Designing a small binder against a DUF309 domain

A phenylalanine with acidic neighbours marks one side of a mostly helical site on this target, a DUF309 domain-containing protein from unclassified Ignavibacteria. The binder is a 79-residue minibinder. All structures and rankings here come from computation, and no affinity has been measured.

Target sequence: MSDDRFDRGIQEFNGGRYFECHDLLEDLWHDTRGRDRLFLQGLIQVSVGFYHFLNCNYKGAASQFTRGLGKLDGYRPSYHGLELDRFTTEVVHWLAMAEEGLRGSVPAFDESGIPKLQPQVPHVSEQTGSVSR

Starting binder: KKRRKYRKKYLKKIQEILEKRFSKRGTTFNTNYSDEELLTALRTGVPPPGMTEEQFKELTDLYFEYPPLDEDEEEEEEQ

Co-folded model of the target and the binder:
Amino acid sequence: MSDDRFDRGIQEFNGGRYFECHDLLEDLWHDTRGRDRLFLQGLIQVSVGFYHFLNCNYKGAASQFTRGLGKLDGYRPSYHGLELDRFTTEVVHWLAMAEEGLRGSVPAFDESGIPKLQPQVPHVSEQTGSVSR
Amino acid sequence: KKRRKYRKKYLKKIQEILEKRFSKRGTTFNTNYSDEELLTALRTGVPPPGMTEEQFKELTDLYFEYPPLDEDEEEEEEQ
Repeated sequence: MSDDRFDRGIQEFNGGRYFECHDLLEDLWHDTRGRDRLFLQGLIQVSVGFYHFLNCNYKGAASQFTRGLGKLDGYRPSYHGLELDRFTTEVVHWLAMAEEGLRGSVPAFDESGIPKLQPQVPHVSEQTGSVSR
Repeated sequence: KKRRKYRKKYLKKIQEILEKRFSKRGTTFNTNYSDEELLTALRTGVPPPGMTEEQFKELTDLYFEYPPLDEDEEEEEEQ
């Protein structure tokens, strides 16, 4: 995907600005057709899920995470240069925390643990003792 | 059509829904907020002046739920 709105949306997500990510990607989504459309919807919904989670709206978070994860599942392990296997696995953990919050248990979390959307990593390891994870 | 017409229609509908809901609860929901005031509040996560935390939470829920992203059929245009 070669649209500046995509790159900017990813940057906003990774900067913890989930509303801004949603806004940029939704604008792009309106101009998008084909297979990329569902992918963008999935990313948007995960971003909105984190927005809701951080505003203590655990019902909204759980709903959006569930729908977003369902859409992104079809794009694993990676799509448009983004690694998605680890990312979606981590979002599942945040979904579980939102579900605990929905049941009245205050989730304990660190915002720094929210996963980043990262480039897919070459599997060839090299110097400085790189270790696959 | 790619204008922000969809968002303006949605914000208007959300305010109408909330006004009705809070009226049924015996509480007034202020509908004098501009679209920009509401979008700024949503962007920052901070309720605009005069809106309670409860009201803002329900605004936020509706903003992301009422027209689901999955609906992209033509819709009748509202004012």

At the start, binder L42 and R43 in helix 2 rest against that phenylalanine, target F19. Binder F64 in helix 3 nestles among target F19, H22, V48, Y51 and H52, while R4 and R7 in helix 1 pair with the target's acidic D23, and R7 also with E26. Each variant is compared with its parent, the best design up to that point, and every substitution is in the binder.

What does T60->S do in helix 3? The variant ranks better and becomes the parent. Threonine rested against target Y51, whereas serine, a methyl group smaller, only grazes Y51, H52 and N57. Binder R7 also loses its salt bridge to target E26. Less contact does not explain the gain, though a smaller residue may let the helix settle more comfortably.

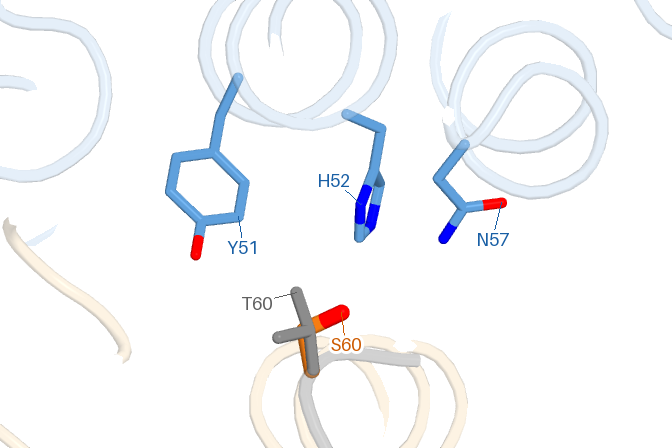
T60->S beside target Y51, H52 and N57, with the old side chain gray, the new one orange and target residues blue. These views use one predicted model apiece and draw its polar contacts as dashes; the text goes by what most predictions agree on, which may be fewer bonds.

How does R43->M fare in helix 2? It scores far below the parent. Arginine lay against target F19, and with methionine the binder cannot be placed reliably. Methionine is long and flexible but uncharged, so a positive charge may matter near target E20 and D23.

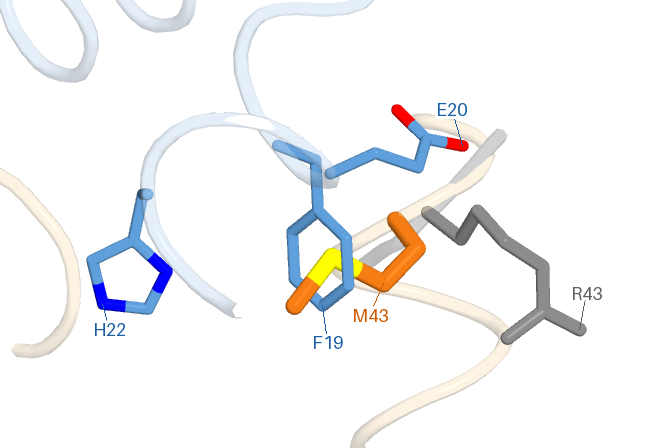
R43->M laid onto the parent's pose, near target F19, E20 and H22.

What follows from R7->L in helix 1 together with E65->N in helix 3? The pair is predicted to weaken binding. Neither residue at position 7 has a steady contact in this comparison. Binder E65 had a hydrogen bond to target Q64 and a salt bridge to R67; asparagine hydrogen-bonds to both but has no charge. The lost ion pair is a plausible cause, although the two substitutions are not separated.

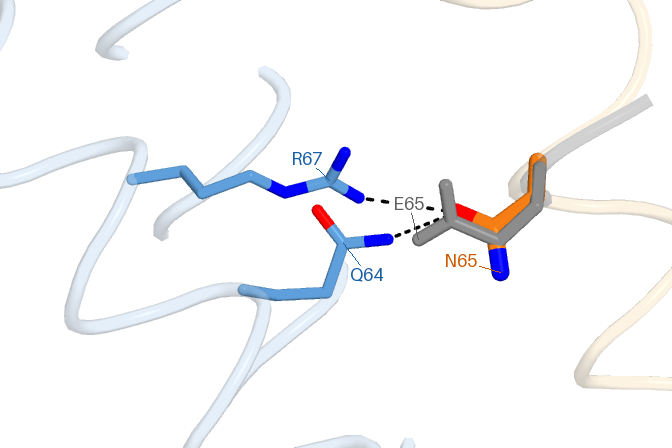
E65->N with target Q64 and R67.

And R43->Y, in helix 2? This variant ranks far worse. Arginine's contact with target F19 gives way to an uncertain binding pose. An aromatic ring might seem a natural partner for phenylalanine, but tyrosine, like methionine, lacks the charge, and it is less flexible too.

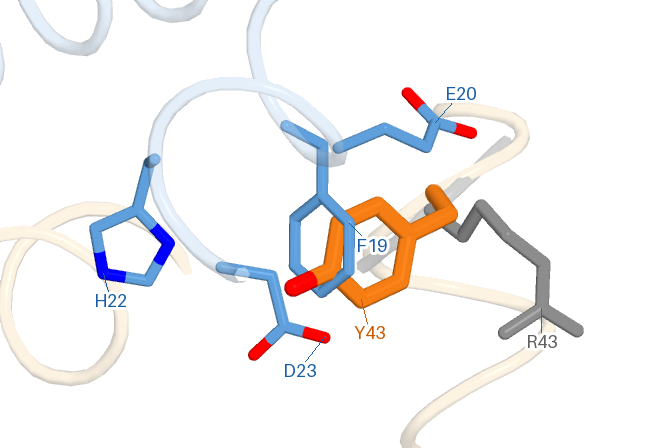
R43->Y laid onto the parent's pose, near target F19, E20, H22 and D23.

What is the effect of L42->P, one residue earlier? It is predicted to impair binding greatly. Leucine touched target F19 and made a backbone hydrogen bond to Y51, while the proline variant has no dependable pose. Losing leucine's nonpolar reach is a likely cause, and proline may distort the helix as well.

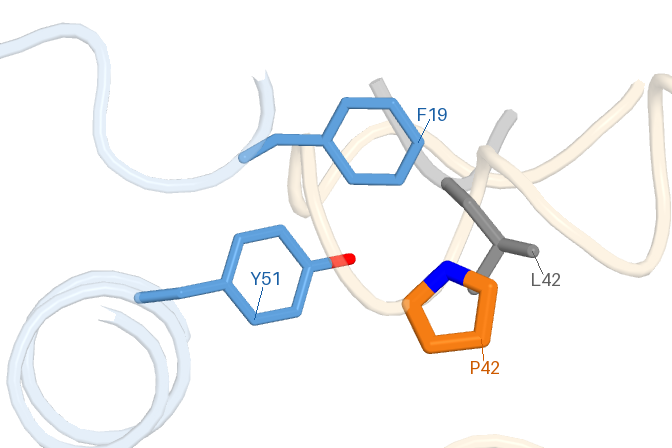
L42->P laid onto the parent's pose, near target F19 and Y51.

Where does E65->W, in helix 3, land? It is inferior by the score. Glutamate's bonds to target Q64 and R67 disappear, and tryptophan finds no lasting contact. This polar patch seems to offer little to a large neutral ring.

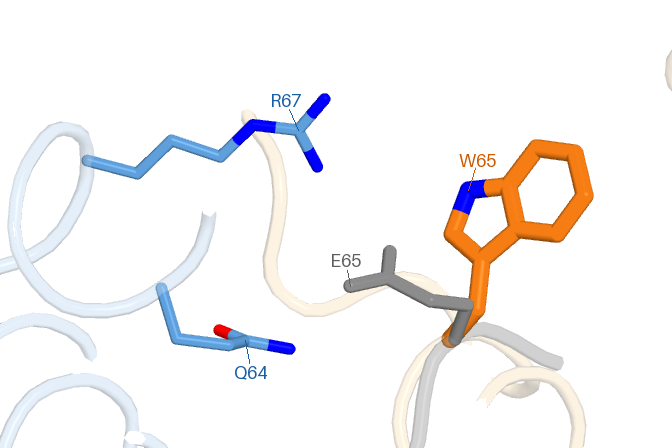
E65->W with target Q64 and R67.

What about R43->T in helix 2 combined with E65->D in helix 3? The variant scores far below the parent. Aspartate preserves the bonds to target Q64 and R67. Threonine only brushes target F19, E20 and Y51, and binder L69 loses contact with target I44. Suspicion falls on the short, neutral residue at 43, but neither substitution is tested alone.

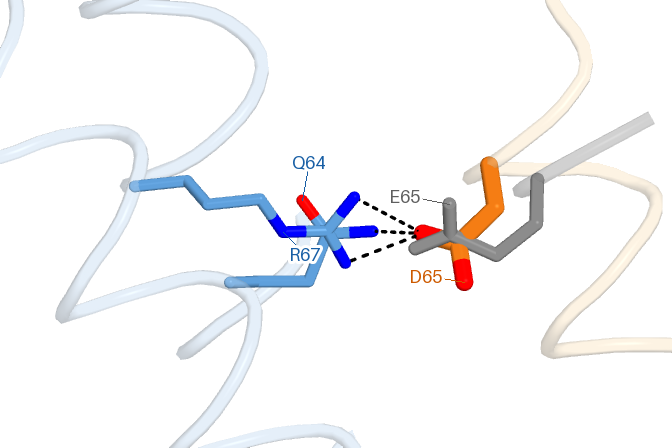
E65->D with target Q64 and R67.

How do S60->P in helix 3 and E73->Q in the acidic tail perform together? They rank far worse, and the complex can no longer be modelled with confidence. Serine sat lightly by target Y51, H52 and N57, and glutamate formed a salt bridge with target R37. Proline could disrupt the helix and glutamine cannot form that ion pair, so either or both may be responsible.

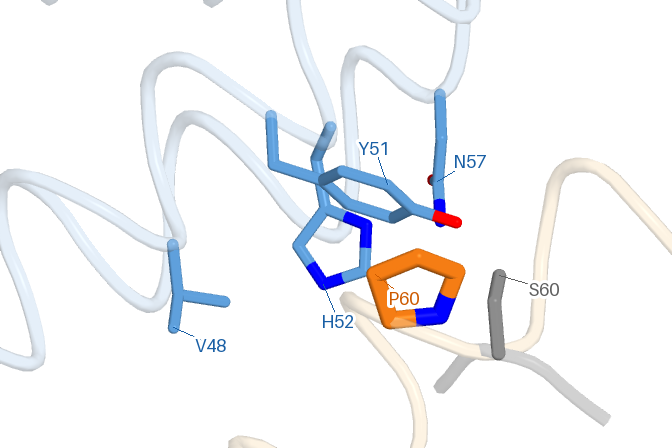
S60->P laid onto the parent's pose, near target V48, Y51, H52 and N57.

What happens with E65->Y in helix 3? Binding is predicted to weaken. Tyrosine leans on target R67 but gives up the salt bridge and the hydrogen bond to Q64. Binder R3 gains a salt bridge with target D27, apparently too little to compensate.

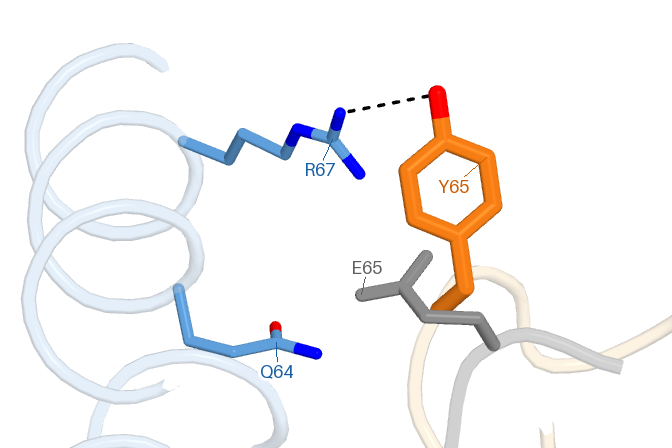
E65->Y with target Q64 and R67.

How does G45->Q compare, in the loop after helix 2? It ranks worse. Glycine scarcely reached target Y51 and N55; glutamine touches both and hydrogen-bonds to the Y51 backbone. Binder L69, however, loses target I44. The new contacts do not explain the decline, and the loop may depend on glycine's backbone freedom.

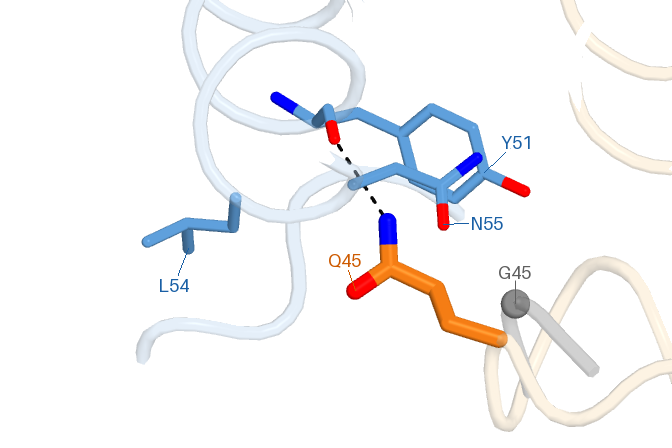
G45->Q with target Y51, L54 and N55.

What does E65->K bring to helix 3? The variant scores below the parent. Lysine keeps neither of glutamate's bonds and puts a positive charge near target R67. Binder R3 again pairs with target D27, without rescuing the result. Taken together, the variants at 65 suggest a preference for a negative charge.

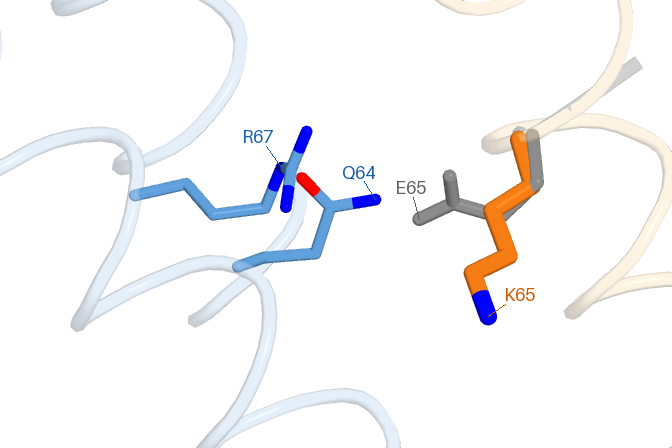
E65->K with target Q64 and R67.

And D61->N, also in helix 3? It is superior by the score and becomes the new parent. Aspartate and asparagine both hydrogen-bond to target N57, so the contacts leave the gain unexplained. A neutral amide may be cheaper to shield from water when its partner is uncharged.

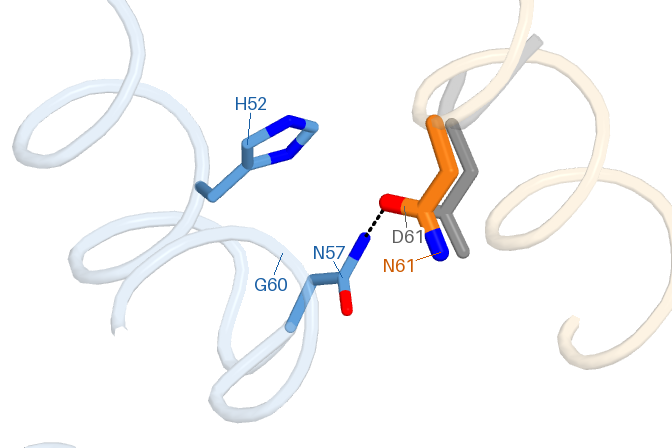
D61->N with target H52, N57 and G60.

What comes of L69->E, in the loop after helix 3? It ranks about level with the parent and is not kept. Leucine touched target W29 and I44 and made a backbone hydrogen bond to Q41. Glutamate instead forms a salt bridge with target K71, and the exchange appears roughly even.

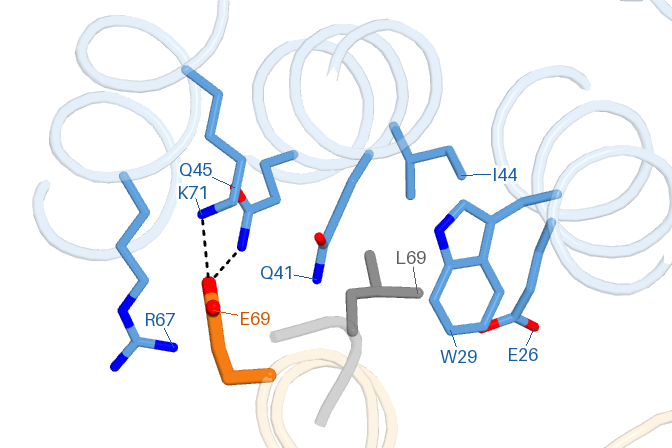
L69->E with target E26, W29, Q41, I44, Q45, R67 and K71.

How does helix 2 respond to L42->A? The variant is far inferior by the score. Leucine's contacts with target F19 and Y51 give way to an unreliable pose. Alanine suits helices and can make the same backbone bonds, so this result and the proline one both point to the leucine side chain.

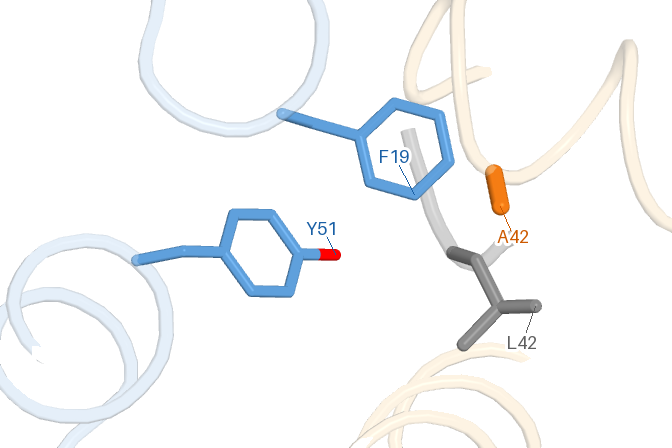
L42->A laid onto the parent's pose, near target F19 and Y51.

What results from K57->N in helix 3 with P68->F in the following loop? The pair is predicted to strengthen binding, and both substitutions are carried forward. Binder position 57 still touches target N57 but loses a hydrogen bond to the target C56 backbone. Proline had no stable contact, whereas phenylalanine lies against target W29, Q41, I44 and Q45. The pose shifts, bringing binder P67 against target E26 and taking binder L69 off W29. Covering nonpolar surface with a ring is an appealing explanation, but neither substitution is isolated.

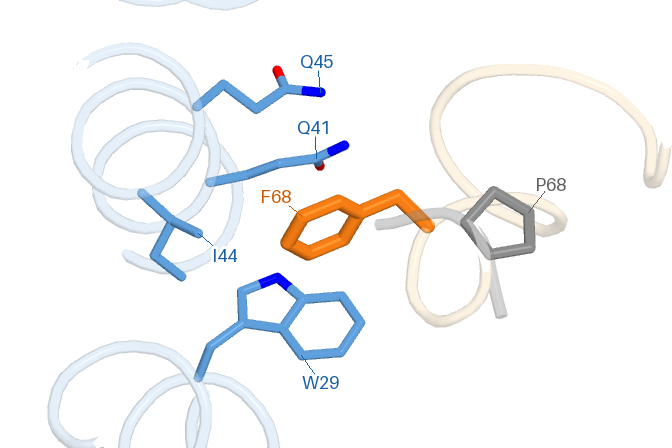
P68->F with target W29, Q41, I44 and Q45.

How does R43->K rank in helix 2? It scores about the same, and the parent stays. Lysine rests on target F19 as arginine does. Given the results with methionine and tyrosine, a long side chain ending in a positive charge seems to be what counts.

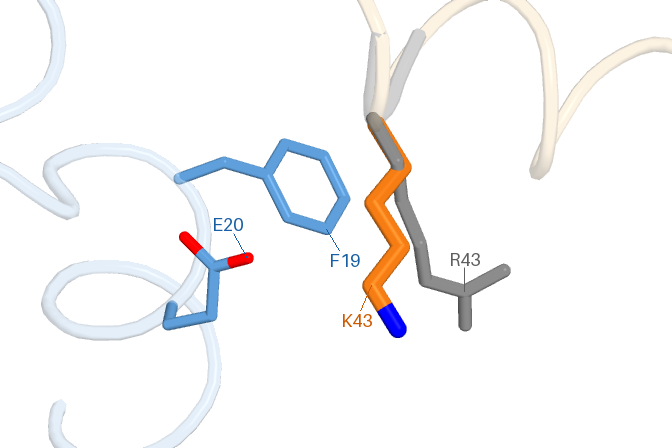
R43->K with target F19 and E20.

What does E78->L do near the end of the tail? The ranking hardly moves, and the substitution is not kept. Neither residue holds on to the target. Elsewhere, binder E74 gains a salt bridge with target R67 and binder Y63 leaves target F19, with no clear net effect.

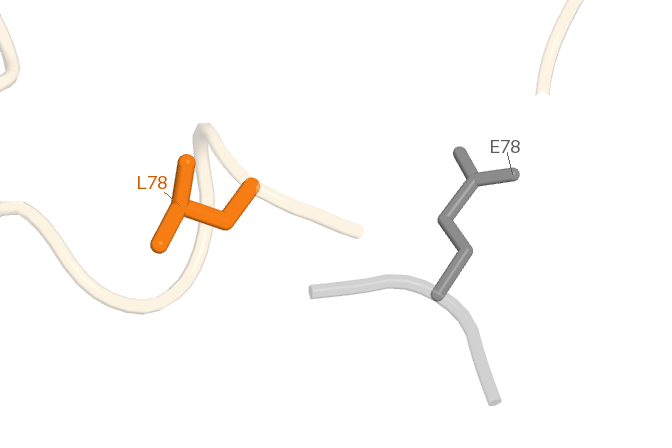
E78->L with the old binder laid onto the new pose and no target residue close enough to draw.

The best design carries K57->N, T60->S, D61->N and P68->F. It ranks far better than the starting binder, and its predicted interface is confident.

Final binder: KKRRKYRKKYLKKIQEILEKRFSKRGTTFNTNYSDEELLTALRTGVPPPGMTEEQFNELSNLYFEYPFLDEDEEEEEEQ

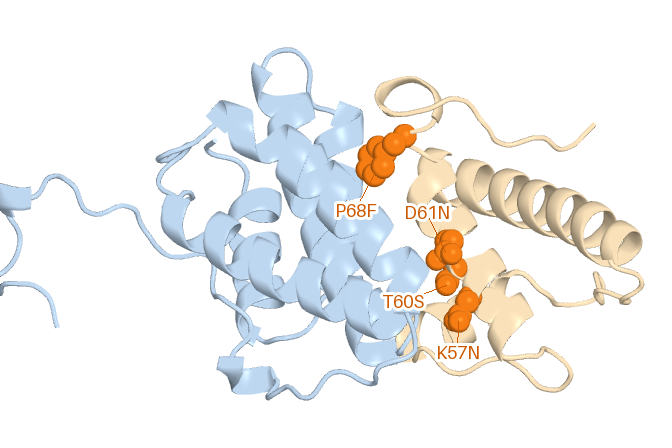
The final complex, with the target pale blue, the binder pale orange and the side chains that differ from the start as orange spheres.

The predictions favor a binder that gathers around target F19 and Y51, with leucine at 42 and a long, positive arginine or lysine at 43. Binder Y63 and F64 complete this cluster in the model, though neither is varied. Along helix 3, the preferred residues are a small serine at 60, a neutral amide at 61 facing target N57, and glutamate at 65 facing target R67. Phenylalanine at 68, introduced together with asparagine at 57, covers the patch around target W29 and I44. Opposite charges meet at the edges, where binder R7 pairs with target D23 and E26, and binder D72 with target R67 and K71.

The same predictions argue against alanine or proline at 42, neutral residues at 43, aromatic or positive residues at 65, and glutamine in place of G45. Proline at 60 is suspect too, while positions 69 and 78 tolerate the substitutions tried.